# Side-chain swaps in a minibinder against a Euryarchaeota adenylate cyclase

Target sequence (the adenylate cyclase, or possibly one domain of it): MLEIELKVAVPALDPVRDQLNARNAEHKGIVHEHDIYYNAPHRDFGRTDEALRVRYTNDRAVITYKGAKIRNTGLKAREELNNAVESGQVFERMLDRLGFTKTAEVNKWRENYRLGSAMISLDSVEELGTFVEIEIMAEDERPDATIQILDTAKEIGVEGEPILASYLELLLAKRSAARS

Starting minibinder, 78 residues: MRRRRRRLRIASLEGLRRRVDERGEPYWEAEARFFILDADTGRPEGVLPLRLRMRVTPANSSPRRAYRVLRRFLARAS

This is the structural model for those sequences.
């Protein structure tokens, strides 16, 4: 089972939503994700290629640590640790007391749909704009899943340059360009 | 009524990495780039970057095995 994902910036979500509704896509709900990234007082995560994030999904909080990529020819490996906490706000206060500092925040509202075998996410991302993610599960019997993702994008009116960057990476790049 | 037939051919597979989801389940993640080809002429018309995810299994438990499995999938998907 292979999951294939396409992300594209779009000028507006309403036309895409209209296409999904017209095709009777199953509405799966809306989630708010608020990511807060921290840097350590004793090392610079930007230099070490590490990340520490508190993610609020509606009312739930999950702490994520991503370790540095271990580089060698042919493979990059990194550790990722996730831990749900009862109170993200108390955890953030602990980080503050320990000298950690906020470096970035990503606020996103994700509206999810299912259209046949495709999962469609309509994302509104603060400061960055609007995006569509299309996700298809490829099984051994379905060798055309990559073409199917293009067909799905055309069907719901999604056009533009595909994006591999994360929303954090896009945000940091935008802020860096604004400083120049 | 006119249809343009397209074919995809794997151009690159990079960034293969092992990750863990929120439930503690391991998966492989990578970025693939495909040439978009005209099915009749074979002429390249563009590049399609996609993110791929695959659950870790005994058959793909090492980086080399994971890479081999992904390459086979992507070759068949074109």
């Amino acid at each position: 089972m292979l999951e294939i994902e396409l992300k594209v910036a779009v000028p507006a979500l309403d036309p895409v939503r209209d296409q999904l509704n017209a095709r009777n896509a199953e509405h799966k709900g809306i989630v708010h994700e608020h990511d807060i990234y921290y840097n350590a007082p004793h090392r610079d995560f930007g230099r070490t290629d590490e990340a520490l994030r508190v993610r609020y999904t509606n009312d739930r909080a999950v702490i994520t640590y991503k370790g540095a990529k271990i580089r060698n020819t042919g493979l990059k490996a990194r550790e990722e640790l996730n831990n749900a906490v009862e109170s993200g706000q108390v955890f953030e206060r602990m980080l503050d007391r320990l000298g950690f500092t906020k470096t970035a925040e990503v606020n996103k509202w994700r509206e999810n749909y299912r259209l046949g075998s495709a999962m469609i996410s309509l994302d509104s991302v603060e400061e960055l704009g609007t995006f569509v993610e299309i996700e298809i599960m490829a099984e051994d019997e379905r060798p055309d899943a990559t073409i199917q993702i293009l067909d799905t994008a055309k069907e719901i009116g999604v056009e533009g340059e595909p994006i591999l960057a994360s929303y954090l990476e896009l945000l940091l790049a935008k802020r860096s360009a604004a400083r120049s | 009524m006119r249809r343009r037939r397209r074919r995809l051919r794997i151009a690159s597979l990079e960034g293969l990495r092992r990750r863990v989801d929120e439930r503690g389940e391991p998966y492989w993640e990578a970025e693939a780039r495909f040439f978009i080809l005209d099915a009749d002429t074979g002429r390249p018309e563009g590049v399609l970057p996609l993110r791929l995810r695959m659950r870790v299994t005994p058959a793909n438990s090492s980086p080399r095995r994971a890479y081999r499995v992904l390459r086979r999938f992507l070759a068949r998907a074109s």

## The site

The binder's fourth strand paired with a target strand, with backbone hydrogen bonds joining binder Arg51 and Arg53 to target Glu5 and Glu3. Binder side chains rested on target Leu2, Ile4 and Leu6, on the helix bearing Thr146, and on the loop bearing Pro162 and Leu164. The binder's second strand lay beside target Glu80 and Asn82. All structures and binding outcomes here were predicted from models of the interface, and none was measured.

Each variant was made from, and compared with, the working design, meaning the best design up to that point.

## Around the target helix

The Ser78Glu variant scored level with the starting design and was not kept. Ser78, at the binder's C-terminus, only grazed target Pro143, and the glutamate found no lasting partner, so the added charge apparently had little to act on.

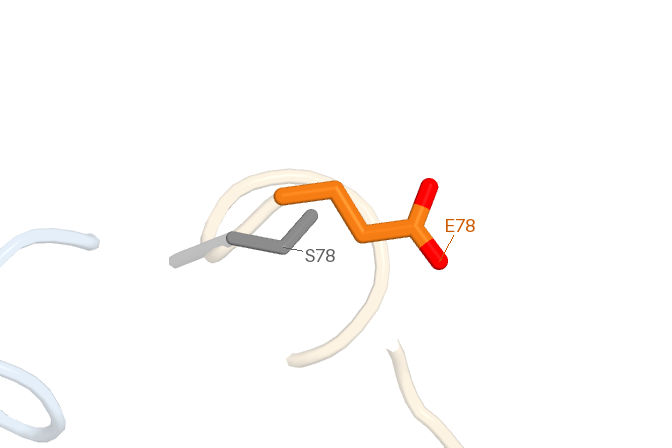
Binder Ser78Glu, with the old side chain in gray and the new in orange; target residues, blue in other close-ups, are too distant to appear. Here and below, any dashes link polar atoms that lie close in one sampled model; the text follows the consensus of the predictions, so the two can differ.

Leu8Phe/Arg19Leu was expected to leave affinity about unchanged. Binder Phe8 kept the leucine's contacts with target Thr146 and Ile147 and also reached Leu150. Binder Leu19 lay against target Glu80, giving up the arginine's salt bridge there but also removing a positive charge near target Lys66. Elsewhere, binder Glu22 gained a salt bridge to target Arg60, while binder Leu50 lost touch with target Thr146. Gains and losses may have canceled, and neither swap was retained.

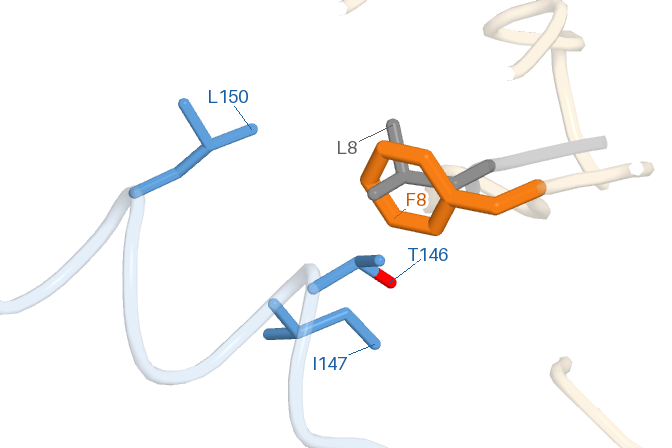
Binder Leu8Phe beside target Thr146, Ile147 and Leu150.

Arg6Tyr scored above the starting sequence and became the working design. Tyrosine, like arginine before it, only brushed target Ile147 from the first strand, so the local contacts did not explain the gain. Farther away, binder Met54 settled against target Leu2, and binder Phe73 left target Asp140.

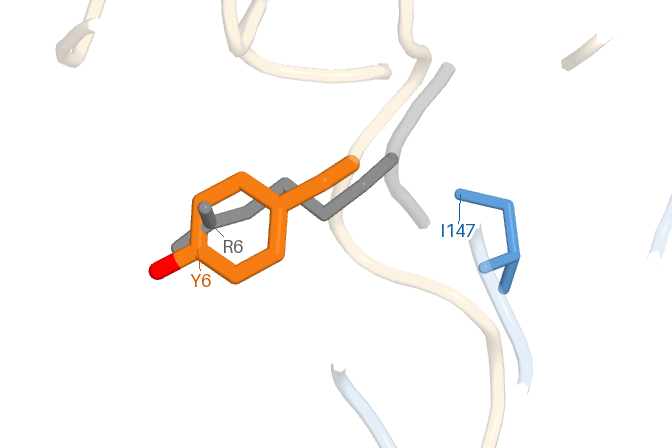
Binder Arg6Tyr near target Ile147.

Ala77Leu was expected to reduce affinity and was discarded. At this position in the binder's helix, both residues lay against target Pro143 and Thr146, so the extra bulk reached no new partner. Binder Leu52 replaced Met54 against target Leu2, and binder Phe73 returned to target Asp140, suggesting that fitting the leucine disturbed neighboring packing.

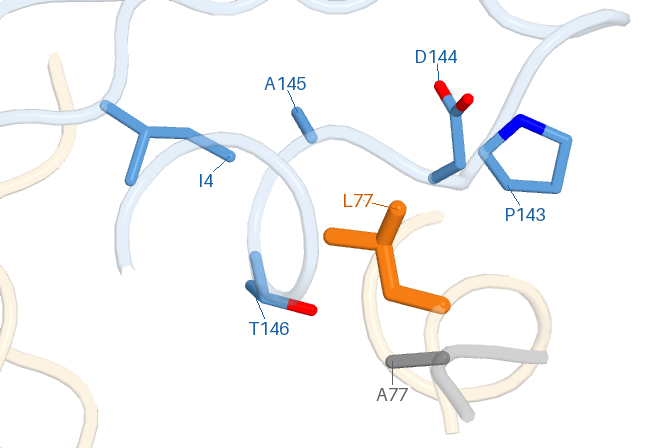
Binder Ala77Leu with target Ile4 and the stretch from Pro143 to Thr146.

With Arg76Thr, predicted affinity stayed about the same, and the working design stood. Binder Arg76 had leaned on target Pro143, which the shorter threonine scarcely reached, while binder Phe73 regained contact with target Asp140. The arginine's packing therefore seemed either minor or easily compensated.

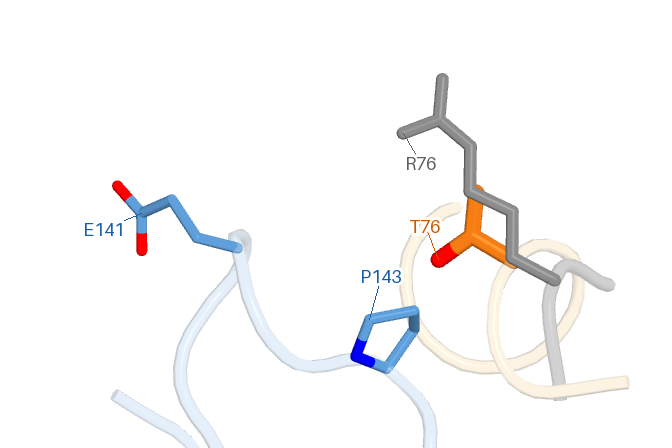
Binder Arg76Thr near target Glu141 and Pro143.

## The paired strands

Arg51Glu/Leu52Phe scored below the working design and was dropped. Binder Glu51 preserved the backbone pairing with target Glu5, but placed a negative charge beside that glutamate and lost the arginine's hydrogen bond to the backbone of target Leu164. Binder Phe52 extended the leucine's contact with target Ile4 to Leu2 and Thr146. Repulsion and the lost hydrogen bond were plausible costs, although the swaps were not tested apart.

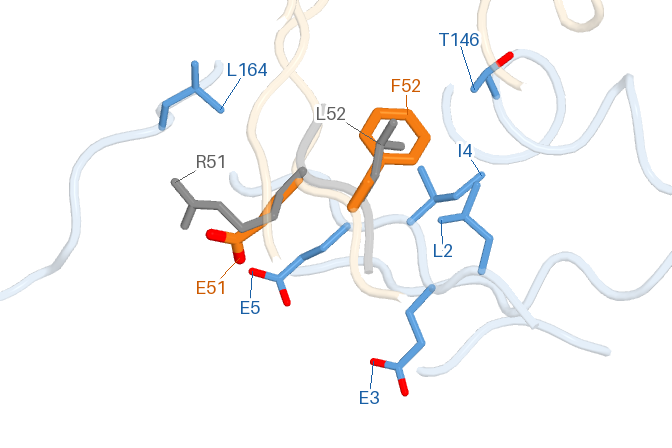
Binder Arg51Glu/Leu52Phe with target Leu2 through Glu5, Thr146 and Leu164.

Leu50Gln was expected to reduce affinity sharply. Binder Leu50 had nestled among target Ile4, Leu6, Thr146 and Ile149, a largely hydrophobic patch between strand and helix. The variant could not be placed on the target with confidence, so its contacts were unknown. Burying a polar amide without hydrogen-bond partners is costly, which probably accounted for the loss. Leucine was retained.

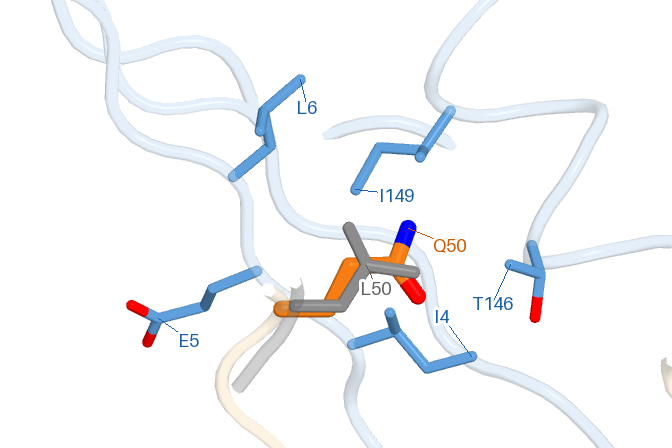
Binder Leu50Gln with target Ile4, Glu5, Leu6, Thr146 and Ile149.

The Pro49Met/Leu52Val variant scored far below the working design and was set aside. Binder residue 49 still met target Pro162 and Leu164, and residue 52 still met target Ile4. Binder Met54 lost target Leu2, while binder Phe73 gained target Asp140. These modest shifts did not explain so large a drop. The shorter valine may have covered Ile4 less well, or methionine may have fitted poorly against the loop.

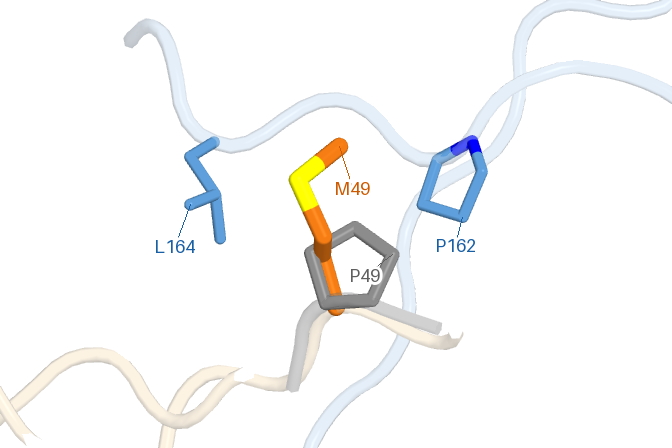
Binder Pro49Met against target Pro162 and Leu164.

For Leu50Asp/Arg51Tyr, a large reduction in affinity was expected, and neither swap was kept. No reliable bound arrangement emerged. Aspartate put a charge where binder Leu50 had filled the hydrophobic patch, and tyrosine replaced the arginine that had bonded to the backbone of target Leu164. Given the glutamine result, the change at position 50 could have sufficed, leaving the tyrosine's effect unknown.

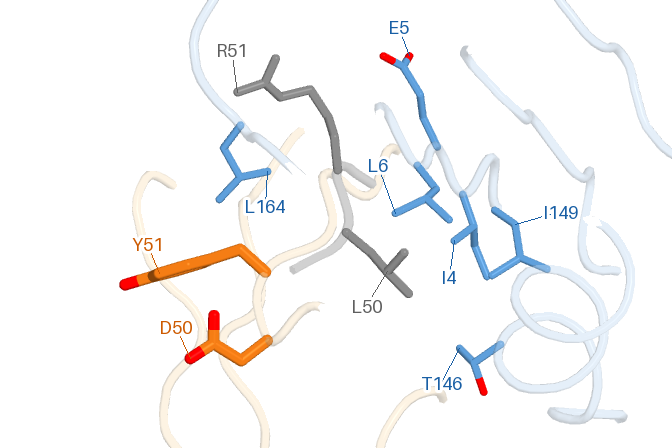
Binder Leu50Asp/Arg51Tyr laid onto the earlier design's pose, with target Ile4, Glu5, Leu6, Thr146, Ile149 and Leu164.

Val20Leu/Pro49Ala/Ala77Leu scored below the working design and was not adopted. Binder Leu20 kept the valine's contact with target Glu80, adding packing against Leu81 and a backbone hydrogen bond to Asn82. Binder positions 49 and 77 kept their partners. Because Ala77Leu had been unfavorable alone, it was the likeliest cause, and it could have hidden a benefit from the other swaps.

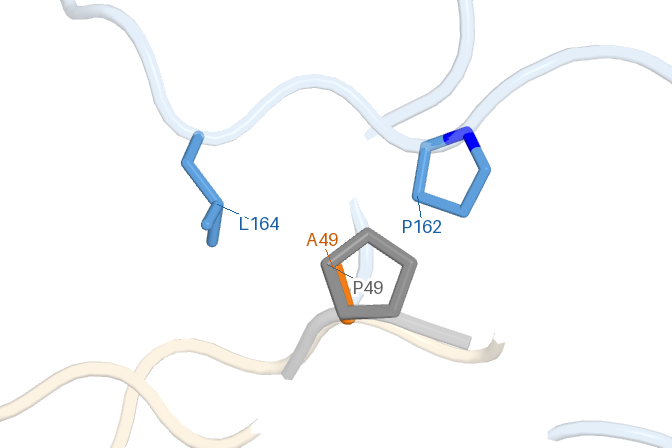
Binder Pro49Ala beside target Pro162 and Leu164.

## Target Leu2 and the edges of the site

Leu70Val scored far below the working design, so leucine stayed. Leu70 had reached from the binder's helix to target Leu2, whereas valine made no persistent contact with the target. Binder Met54 also lost its hold on Leu2. Valine is shorter than leucine and less suited to helices, so it probably left this hydrophobic spot less covered and may also have weakened the helix.

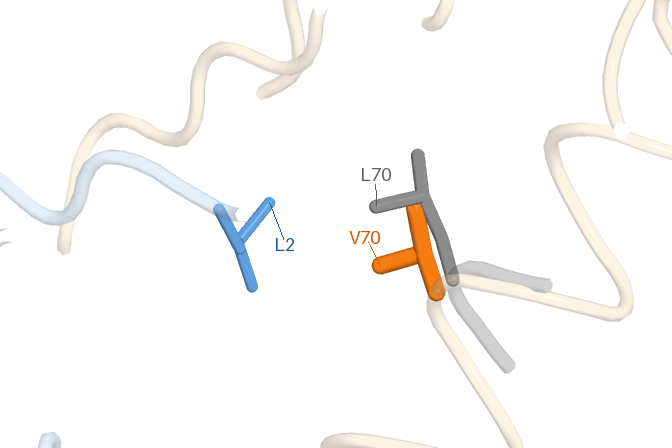
Binder Leu70Val near target Leu2.

Arg19Val/Met54Arg was expected to enhance affinity, and both swaps joined Tyr6 in the working design. Binder Val19 rested against target Glu80 and removed the positive charge near target Lys66. Binder Arg54 preserved the methionine's packing against target Leu2 and added a salt bridge to Asp140, as suits a side chain with a nonpolar stem and a charged tip.

Binder Leu16 and Arg17 also gained contacts along target Ala77 and Arg78, including backbone pairing, although binder Arg53 lost its salt bridge to target Glu5. Neither swap could be credited alone, and replacing Arg19 had brought no net gain in the earlier Leu8Phe/Arg19Leu variant.

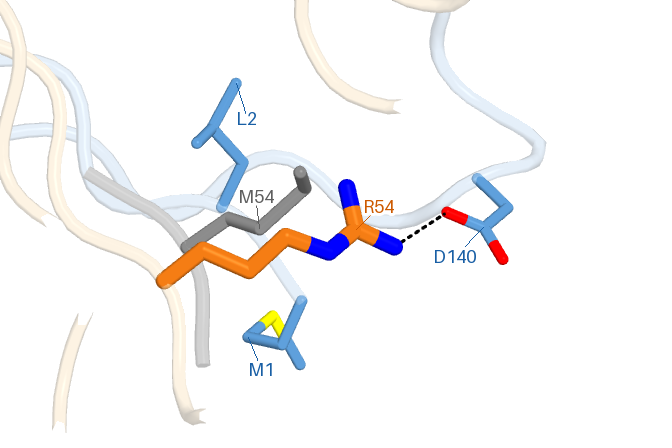
Binder Met54Arg with target Met1, Leu2 and Asp140.

Pro49Ala/Asn60Thr scored on a par with the new working design and was not carried forward. Binder Ala49 met target Pro162 and Leu164 as proline had, and loop position 60 had no stable target contact with either side chain. New contacts from binder Glu22 to target Asn83 and from binder Ile36 to target Leu150 brought no evident benefit.

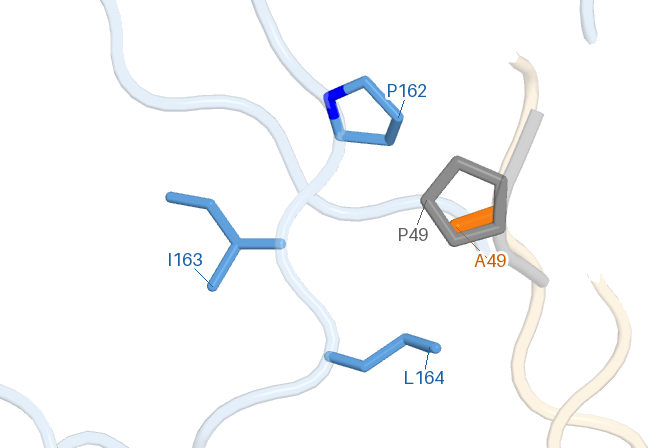
Binder Pro49Ala alongside target Pro162, Ile163 and Leu164.

Pro49Ala/Val69Ser/Phe73Tyr scored above the working design and replaced it. Binder Phe73 had touched target Leu2 and Ala138. Tyr73 lay against Leu2, Ile4, Glu141 and Pro143 and hydrogen-bonded to the backbone of target Arg142. Nearby, binder Arg54 left target Leu2 and gained a salt bridge to target Glu141, whose backbone accepted a hydrogen bond from binder Arg76.

Binder Ala49 kept the proline's partners, and position 69 had no lasting target contact before or after. The tyrosine, offering a ring for packing and a hydroxyl for the target loop, was thus the most plausible contributor, though it was never tested alone.

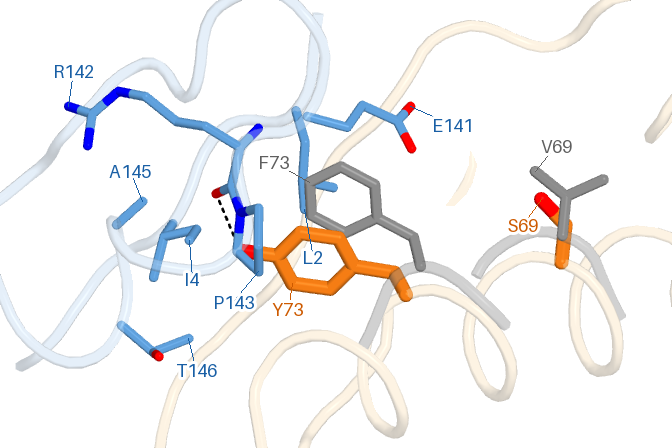
Binder Val69Ser/Phe73Tyr with target Leu2, Ile4, Glu141 through Pro143, Ala145 and Thr146.

Glu22Arg/Leu48Val/Ala49Leu was expected to reduce affinity and was rejected. Binder Glu22 had formed a salt bridge with target Arg60, and arginine turned this into a meeting of positive charges, despite new packing against target Asn83 and Ala84. Binder Val48 touched target Leu150 instead of Leu6, and binder Leu49 kept target Leu164 but lost Pro162. The charge reversal was a likely cost, but either packing change could have contributed.

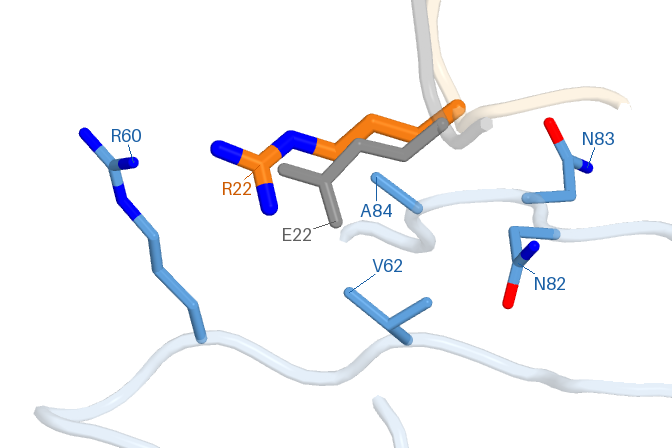
Binder Glu22Arg with target Arg60, Val62 and Asn82 through Ala84.

## The assembled interface

The best design carried Arg6Tyr/Arg19Val/Pro49Ala/Met54Arg/Val69Ser/Phe73Tyr. It scored far above the starting design, and its interface was predicted with confidence. In this model, binder Tyr6 lay against target Leu150 and Lys154.

Final sequence: MRRRRYRLRIASLEGLRRVVDERGEPYWEAEARFFILDADTGRPEGVLALRLRRRVTPANSSPRRAYRSLRRYLARAS

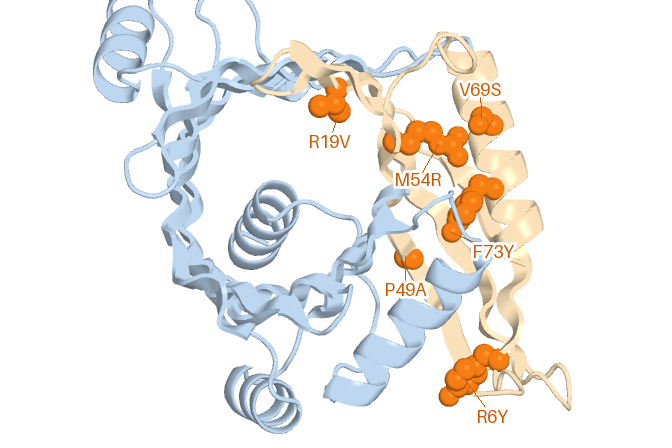
The final complex, with the target in pale blue, the binder in pale orange and side chains that differ from the start as orange spheres.

## What the target favored

The predictions favored a binder that paired its backbone with target Glu3 to Glu5 and Arg78 to Asn82 while covering the adjoining hydrophobic surface. The clearest preferences were for leucine at binder position 50, among target Ile4, Leu6 and Ile149, and leucine at position 70, long enough to reach target Leu2. Both variants that replaced binder Leu52 scored lower, though each carried another swap.

Around that core, the favored designs had binder Tyr6 by the target helix, Val19 against target Glu80, and Arg54 and Tyr73 supplying a positive charge and a hydrogen bond to target Asp140 through Arg142. Of these swaps, only Arg6Tyr was tested alone. Complementary charges were also retained, with binder Arg51 by target Glu5 and binder Glu22 by target Arg60.

The predictions disfavored polar or charged residues at binder position 50, shortening at 70, added bulk at 77, and combinations that reversed the charge at 22 or 51. Position 49 accepted compact proline or alanine, whereas larger residues appeared there only in lower-scoring combinations. Positions 60, 69, 76 and 78 appeared to tolerate the swaps tried.